# Editing a nanobody against an Mrr domain protein

The target is a restriction endonuclease type IV Mrr domain-containing protein from *Atopobium minutum*.

Target sequence: MSRQRAKGTRFETAIVRWLCSRTNNDGSTIYRKALSGMRDTGDIHIEAHGMIGIIEAKDHKQVAHALVERWQGQTIAERNNAHAEFGLLVIHTAGCGATEKSPTFGRNVVRMTLRDLSRISSAVIRIDGHEDSLWVQITLDDLLTLLED

Starting nanobody, numbered sequentially along the chain: QVQLQESGGGLVQAGGSLRLSCAASGNTSSIYSMGWYRQAPGKERELVASIDIFGYTNYADSVKGRFTISRDNAKNTVYLQMNSLKPEDTAVYYCAAVEFIPGLRGGRKVVVYFYWGQGTQVTVSS

Co-folded model of the target and the binder:
């Protein structure tokens, strides 16, 4: 396993552990996905509010805007391949910890489409048909808030 | 609470260029993203380009490589440089600003609100 792939695997595991510990989840609805088939379906399975989602996780030294835009496209493709209702892109953020025990782990960023956000929030949202073309950024701490009952 | 002032539209020949500007004023502290949408007669309003406070951009496939969005944060202003214009780019172009406040009011609630400019006509003649 390459050094980059090993970093990604550890980051995926950290995300699952951090989310499960903070939501009292035993791993039944938030877990790392096994390698499967020829189609990529994301790194992590997550269920929220009766809906199935996927998480794509990235832990890279250099995070250029063009790379994030490519990862966003991958996240949508993986969501669709999984037949999931929402897709989240979690990026290890410079200055934040990469392990679940770090006090700054919750500051790592989550990117998703506005459409997918509207599915996991009970928001006061004025949506006028553009939600699938707009990406928003929150933190893992914000995601915990969205996952709470 | 947010006002958007657009400028730069007009009539141009195919192959030509235009530059649109949009300045935001009022209570702009929660503005997450600004951008341009367009609406041709008989069509729905569609995204052309957007840029968020982190600098990430999004473009409609039909304008990639021809249009460039940029932002001057000090002036709360976005610009759309439109090159290699085609007759199918003819539309009313609307500036939009998106307010986004995560985690508000009871944990799962967020505020997402669109503010719209008055629109500016872009006409590309053959």
């Amino acid at each position: 396993m390459s050094r980059q792939r090993a970093k990604g695997t550890r980051f995926e595991t950290a995300i699952v552990r951090w989310l499960c510990s903070r939501t009292n989840n035993d791993g039944s609805t938030i877990y790392r996905k096994a390698l499967s088939g020829m189609r990529d379906t994301g790194d992590i399975h997550i269920e929220a509010h009766g809906m199935i989602g996927i998480i794509e996780a990235k832990d890279h030294k250099q995070v250029a805007h063009a790379l994030v835009e490519r990862w966003q496209g991958q996240t949508i493709a993986e969501r669709n391949n999984a037949h999931a209702e929402f897709g989240l892109l979690v990026i290890h953020t410079a200055g934040c910890g990469a392990t679940e025990k770090s006090p700054t782990f919750g500051r790592n960023v989550v990117r998703m489409t506005l459409r997918d956000l509207s599915r996991i929030s009970s928001a006061v949202i004025r949506i006028d048909g553009h939600e699938d073309s707009l990406w928003v950024q929150i933190t893992l701490d914000d995601l915990l808030t969205l996952l709470e009952d | 609470q947010v006002q958007l002032q657009e400028s730069g539209g007009g009539l141009v020949q195919a192959g030509g260029s235009l530059r649109l500007s949009c300045a935001a004023s009022g209570n702009t502290s929660s503005i997450y993203s600004m951008g341009w949408y367009r609406q041709a007669p008989g069509k729905e309003r569609e995204l052309v380009a957007s840029i968020d406070i982190f600098g990430y951009t999004n473009y409609a496939d039909s304008v990639k490589g021809r249009f460039t969005i940029s932002r001057d944060n000090a002036k709360n202003t976005v610009y759309l440089q439109m090159n290699s214009l085609k007759p199918e780019d003819t539309a009313v172009y609307y500036c939009a600003a998106v307010e986004f406040i995560p985690g508000l009011r009871g944990g799962r609630k967020v505020v997402v609100y669109f503010y719209w400019g008055q629109g500016t006509q872009v006409t590309v003649s053959s």

Every structure and every effect on binding described here comes from a computer prediction, not an experiment.

## The aromatic side chains

What happens when Y56F in CDR2 is paired with F114L in CDR3?

The pair is expected to hurt badly, so the starting nanobody remains the best design so far. F56 keeps the tyrosine's contacts with target H65, V68 and R111. The binder's new L114, however, leaves the target's own L114 and only grazes D128, and other CDR3 contacts disappear. Either the missing hydroxyl or the loosened loop could be responsible.

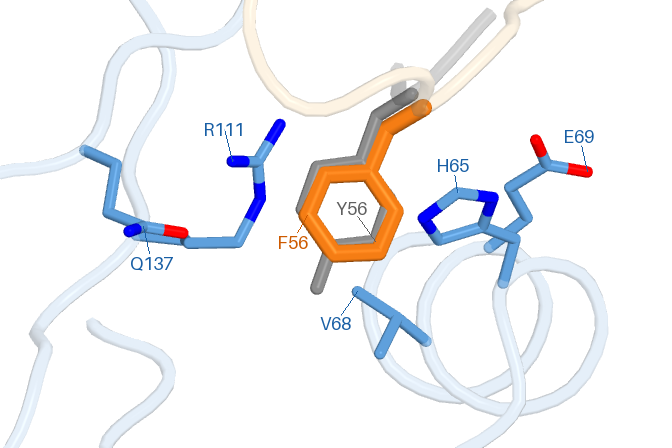
Y56F is shown near H65, V68 and R111, with the old side chain gray, the new one orange and target residues blue. In every panel, a dashed line is a polar contact in that particular model; some don't hold up in repeat predictions, and the text doesn't count them.

How do two tryptophans fare, Y32W + F100W?

This step is expected to hurt and is dropped. In CDR1, W32 still lies against target V136, while its backbone partner for hydrogen bonding changes from Q137 to W135. In CDR3, W100 keeps target L117 and I138 but loses V136. The larger rings may fit this hydrophobic patch less well, though their effects cannot be separated.

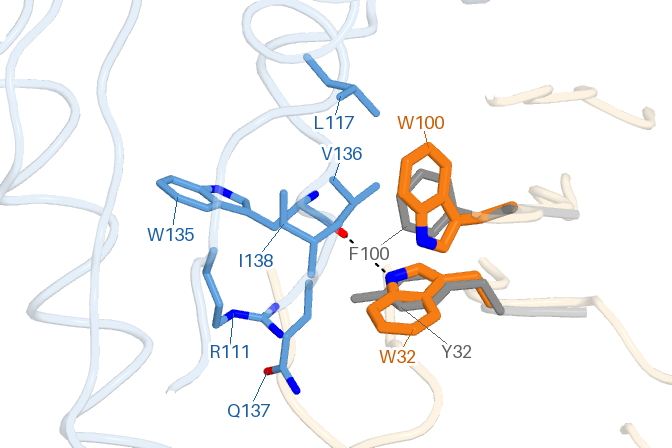
F100W and Y32W are shown with target L117, W135, V136, Q137 and I138.

What does F100Y + V110P do to CDR3?

It is expected to hurt a great deal and is not kept. Binder F100 rests against target L117, V136 and I138, whereas Y100 merely brushes I138. Binder V110 touches L117 and pairs its backbone with target V124, and P110 does neither. Proline has no backbone NH to donate, and a hydroxyl is costly to bury among hydrophobic residues, so both edits are plausible causes.

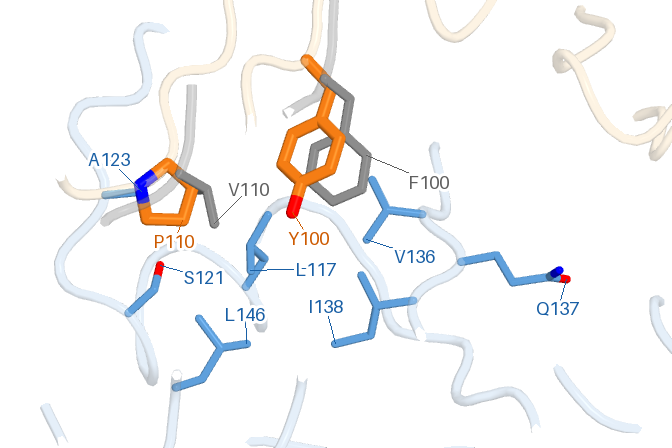
V110P and F100Y are shown with target L117, A123, V136 and I138.

## CDR3 and the neighboring loops

What follows from I53T in CDR2 with two CDR3 serines, I53T + V110S + Y113S?

The combination is expected to help and becomes the best design so far. The pose shifts: binder S110 gives up the valine's contacts with target L117 and V124, instead hydrogen bonding to T145 and touching L146. S113 lets go of target R126 and only skims I125, while position 53 has no lasting contact before or after. The gain may come from the new seating as a whole, which also lets binder S33 bond to the target's W135 backbone.

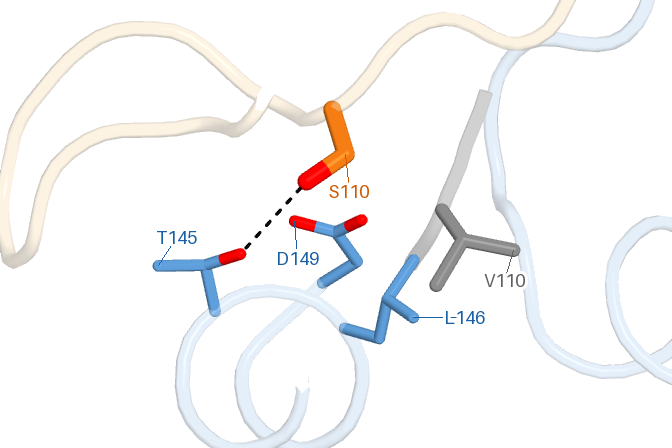
V110S is shown with target T145, L146 and D149, with the old binder laid onto the new pose.

How does the complex respond to Y56D + L104Y + S113R?

This step is expected to hurt severely and is discarded. The prediction cannot place the binder reliably, so the new contacts are unknown. Beforehand, CDR3 residues L104 and S113 only graze the target, while Y56 in CDR2 covers target H65, V68 and R111. Replacing that broad ring with a short, charged side chain is a reasonable suspect, but remains a guess.

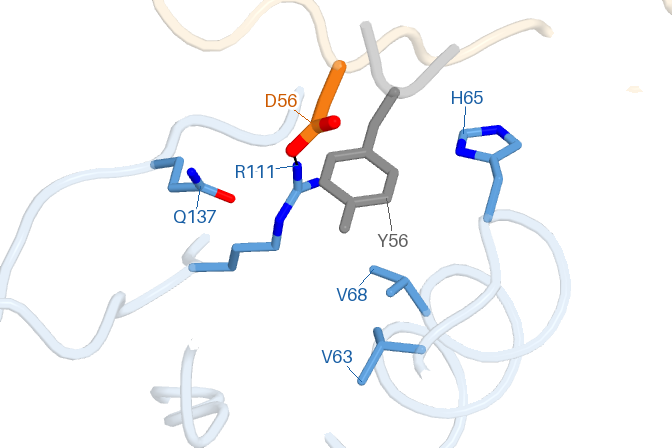
Y56D is shown with target H65, V68 and R111.

What about three larger side chains, N58R + G103R + F114W?

Together they are expected to hurt badly, and none is kept. In CDR2, R58 trades a hydrogen bond with target Q72 for one to the S133 backbone, and CDR3's R103 gains one to T145. Binder W114 still touches target L114, but loses I127 and the backbone pairing with I125. A salt bridge between framework K64 and target E69 also goes, suggesting that the added bulk disturbs the wider fit.

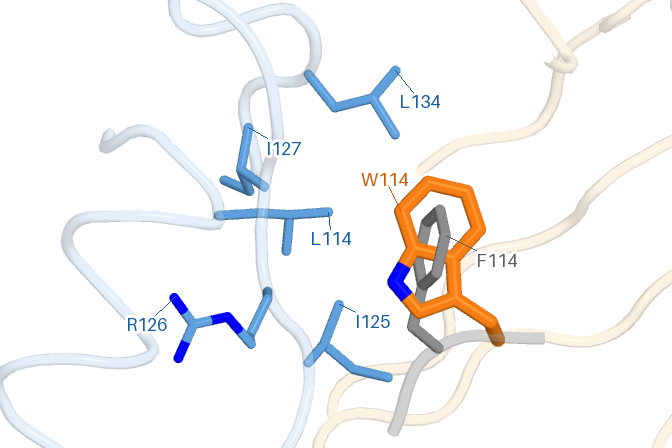
F114W is shown with target L114, I125, I127 and L134.

What comes of editing both new CDR3 serines, S110P + S113N?

The pair is expected to hurt considerably, so the serines stay. Binder P110 remains against target L146 but cannot make the serine's hydrogen bond to T145, and N113 loses even the faint contact with I125. Both steps with proline at 110 have fared poorly, which hints that its rigid backbone is unsuitable here, although each included another edit.

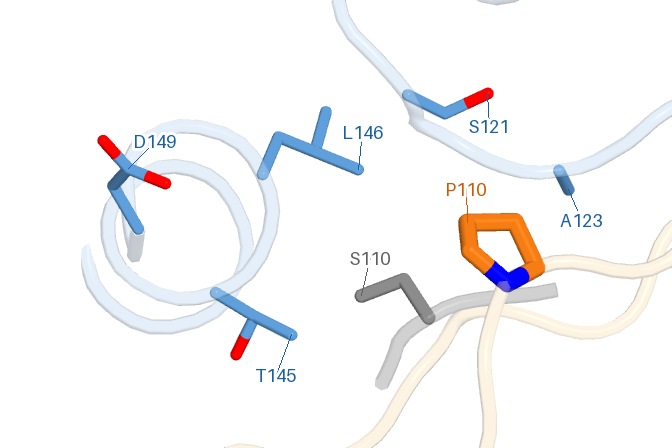
S110P is shown with target T145, L146 and D149.

What does Y32K in CDR1 do alongside F114L in CDR3?

This pair is expected to help, giving a new best design so far. Binder K32 keeps only target V136 from the tyrosine's contacts with V136, Q137 and I138. Binder L114 loses the backbone pairing with target I125, but nestles among L114, I125 and I127, an aliphatic cluster that may suit leucine. F114L also featured in the unsuccessful first step, so its value may depend on the pose or the accompanying edit.

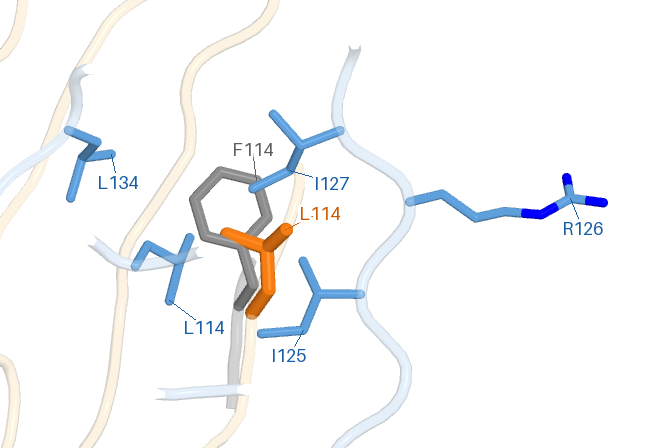
F114L is shown with target L114, I125 and I127.

## Around the target's R111 and W135

What is the effect of D52Y + P102S?

It is expected to hurt greatly and is set aside. In CDR2, D52 forms a salt bridge with target R111, which Y52 exchanges for contact with W135 and Q137. In CDR3, S102 hydrogen bonds to target D142, which the proline simply touches. The lost charge pair is a likely cause, though removing proline may also loosen the loop.

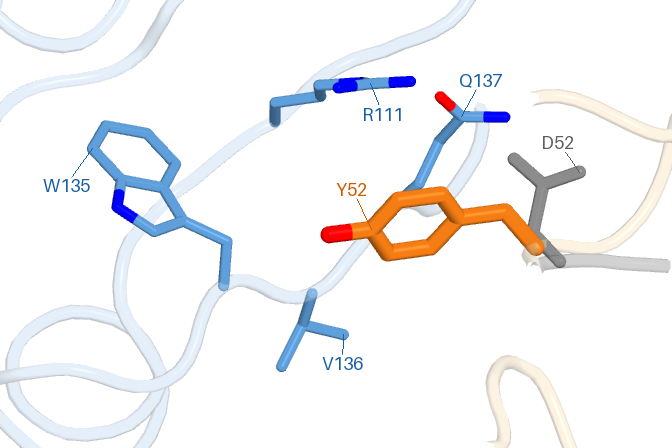
D52Y is shown with target R111, W135 and Q137, with the old binder laid onto the new pose.

How do S33V in CDR1 and F54M in CDR2 work together?

They are expected to help, and both enter the best design so far. Binder V33 gives up the serine's hydrogen bond to the target's W135 backbone and lies against L134 instead. M54 only brushes target Q137, where the phenylalanine sat more closely. Covering a leucine with valine may be worth more than the lost bond, but the credit belongs to the pair.

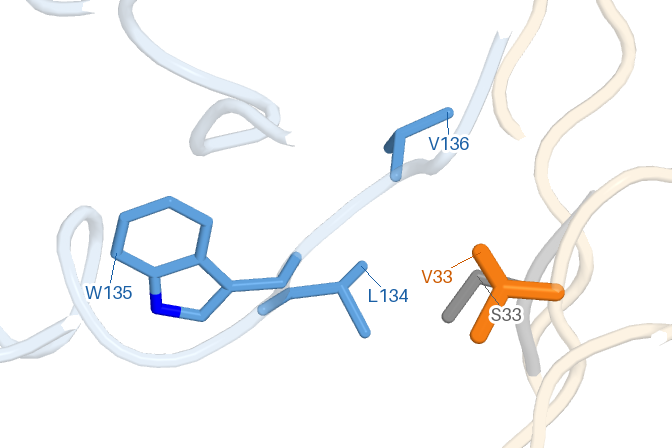
S33V is shown with target L134, W135 and V136.

Where does N58H + R105N leave the design?

It is expected to make little difference, and neither edit is adopted. Position 58 in CDR2 touches the target only lightly with either side chain. In CDR3, N105 loses the arginine's salt bridge to target E148 and its hydrogen bond to the R22 backbone. The contacts do not explain why this costs so little, though exposed charge pairs often contribute modestly.

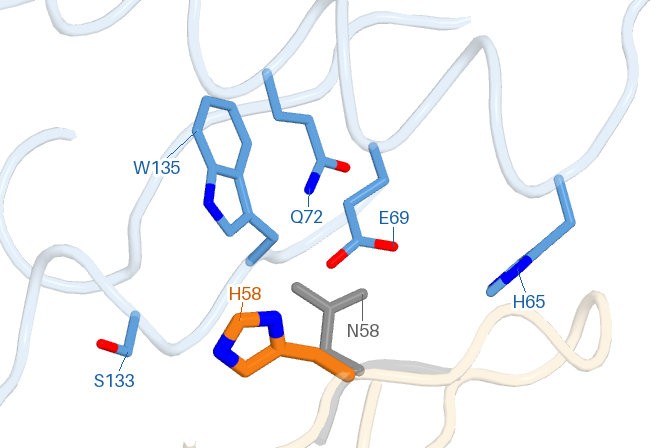
N58H is shown with target E69, Q72, S133 and W135.

## CDR3 against the helices, and the CDR2 face

What happens with three new rings in CDR3, F100W + G103H + K109Y?

The step is expected to hurt and is not carried forward. Binder W100 retains target L117, I138, D142 and L146 and adds a hydrogen bond to S121. H103 settles against target T145, while Y109 moves from D149 to S122 and A123. Binder S110 also turns toward S122, abandoning T145 and L146, so the added contacts may come at the price of a less favorable loop position.

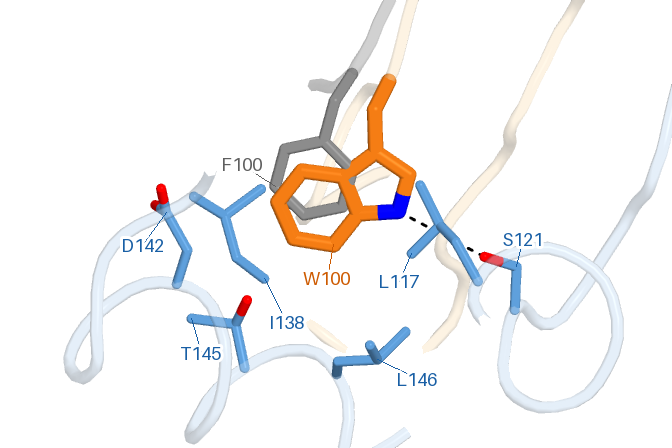
F100W is shown with target L117, S121, I138, D142 and L146.

How does D52Y fare when the second edit changes, in D52Y + F100V?

This pairing is expected to hurt heavily and is rejected. No trustworthy binding arrangement emerges, so only the old contacts can guide an explanation. The step removes both CDR2's charge partner for target R111 and the CDR3 ring that spans L117, I138, D142 and L146. Valine is probably too short to cover that surface.

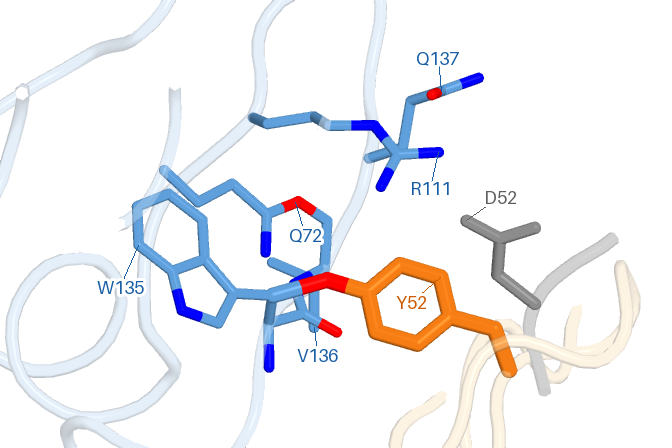
D52Y is shown with target R111, W135, V136 and Q137.

What if two polar side chains become nonpolar, N58L + S110A?

Predicted binding is essentially unchanged, and the best design so far stands. In CDR2, L58 makes closer contact with target E69 and W135 than the asparagine's light touches. In CDR3, A110 loses hydrogen bonds to target T145 and D149, while binder G106 gains one to E148. Unless the edits offset each other, small size at 110 may matter more than the hydroxyl.

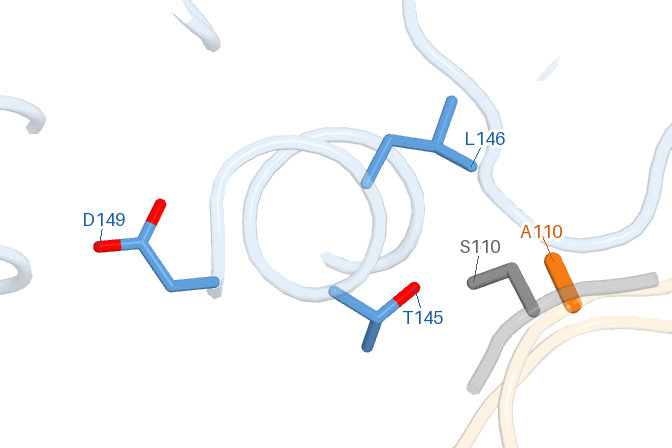
S110A is shown with target T145, L146 and D149.

What does Y56H + N58Y + P102L bring?

The trio is expected to hurt substantially and is left behind. In CDR2, H56 loses target H65 and V68 and only skims R111 and Q137, while Y58 makes just glancing contacts. CDR3's L102 keeps target D142 and adds T145, but binder F100, K109 and S110 each lose a contact. Uncovering the target helix at H65 and V68 may contribute, as may a CDR3 less constrained by proline.

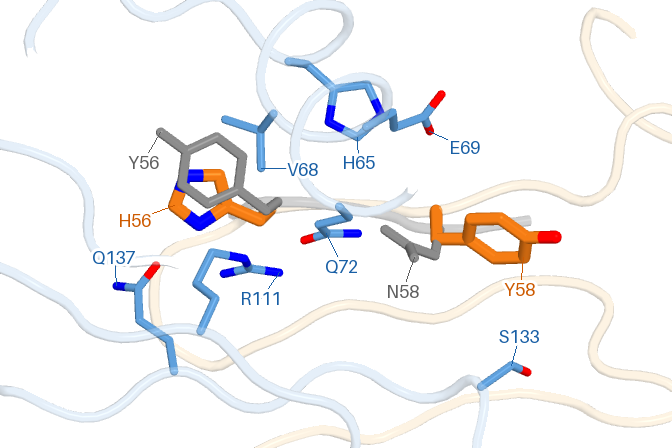
Y56H and N58Y are shown with target H65, V68, E69, R111 and Q137.

What results from D52M + R108S + S110Y?

These edits are expected to hurt sharply and are all dropped. The binder's placement becomes too uncertain to read new contacts. M52 in CDR2 has no charge to pair with target R111. In CDR3, Y110 puts a large ring where serine fitted beside target T145, L146 and D149. Binder R108 only grazed D149, making its loss the least obvious cause.

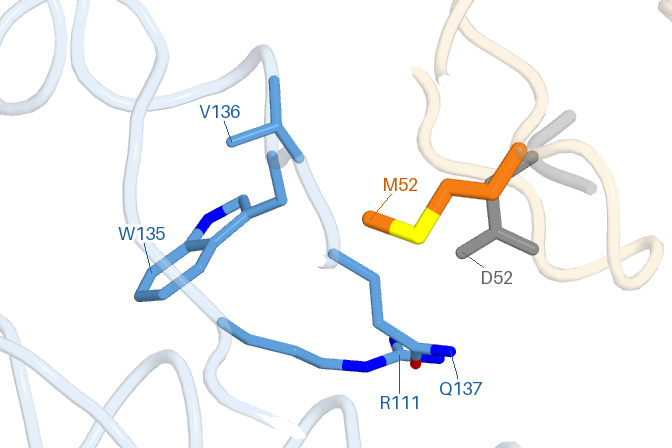
D52M is shown with target R111, W135, V136 and Q137.

How does CDR3 take K109N + V112L?

The pair is expected neither to help nor to hurt appreciably, and is not kept. Binder N109 touches target D149 as the lysine does. L112 keeps the valine's contacts with target L117 and I125 and extends to L114, S118, S121 and A123, while binder S110 loses L146. A wider footprint brings no predicted gain here, perhaps because valine already covers what matters.

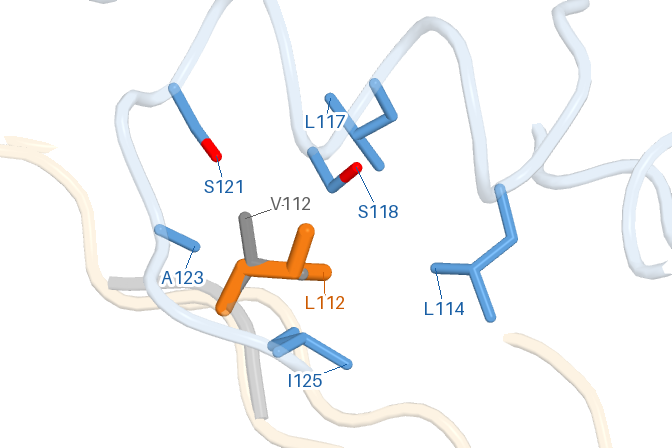
V112L is shown with target L114, L117, S121, A123 and I125.

## What the predictions favor

The best design overall carries Y32K + S33V + I53T + F54M + V110S + Y113S + F114L. It is expected to bind much better than the starting nanobody, and its interface is predicted with confidence.

Its sequence is: QVQLQESGGGLVQAGGSLRLSCAASGNTSSIKVMGWYRQAPGKERELVASIDTMGYTNYADSVKGRFTISRDNAKNTVYLQMNSLKPEDTAVYYCAAVEFIPGLRGGRKSVVSLYWGQGTQVTVSS

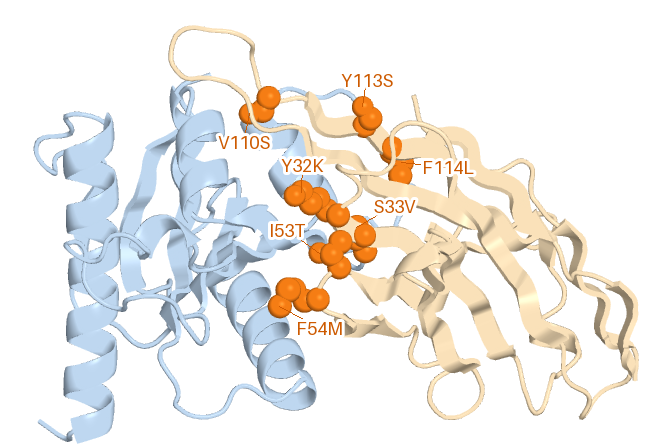
The final complex is shown with the target pale blue, the binder pale orange and the side chains that differ from the start as orange spheres.

Because edits always came in groups, preferences at single positions are inferences. The predictions favor a hydrophobic CDR3 core: binder F100 over target L117, I138 and L146, valine or leucine at 112 beside L117 and I125, and, in this pose, leucine at 114 against target L114, I125 and I127. Binder V33 and framework L47 cover target L134, and K32 lies against V136.

In CDR2, the predictions favor aspartate at 52 opposite target R111 and tyrosine at 56 across H65, V68 and R111. Binder 110 appears to need a small side chain beside target T145 and L146, with serine retained and alanine tolerated. Positions 58, 105 and 109 accept some substitutions with little predicted change.

The edits to avoid are those found only in steps expected to hurt: replacing binder D52, Y56, F100 or P102, putting proline or tyrosine at 110, and adding bulk at 103 or 114. Extra contacts do not reliably improve the prediction when they displace existing ones.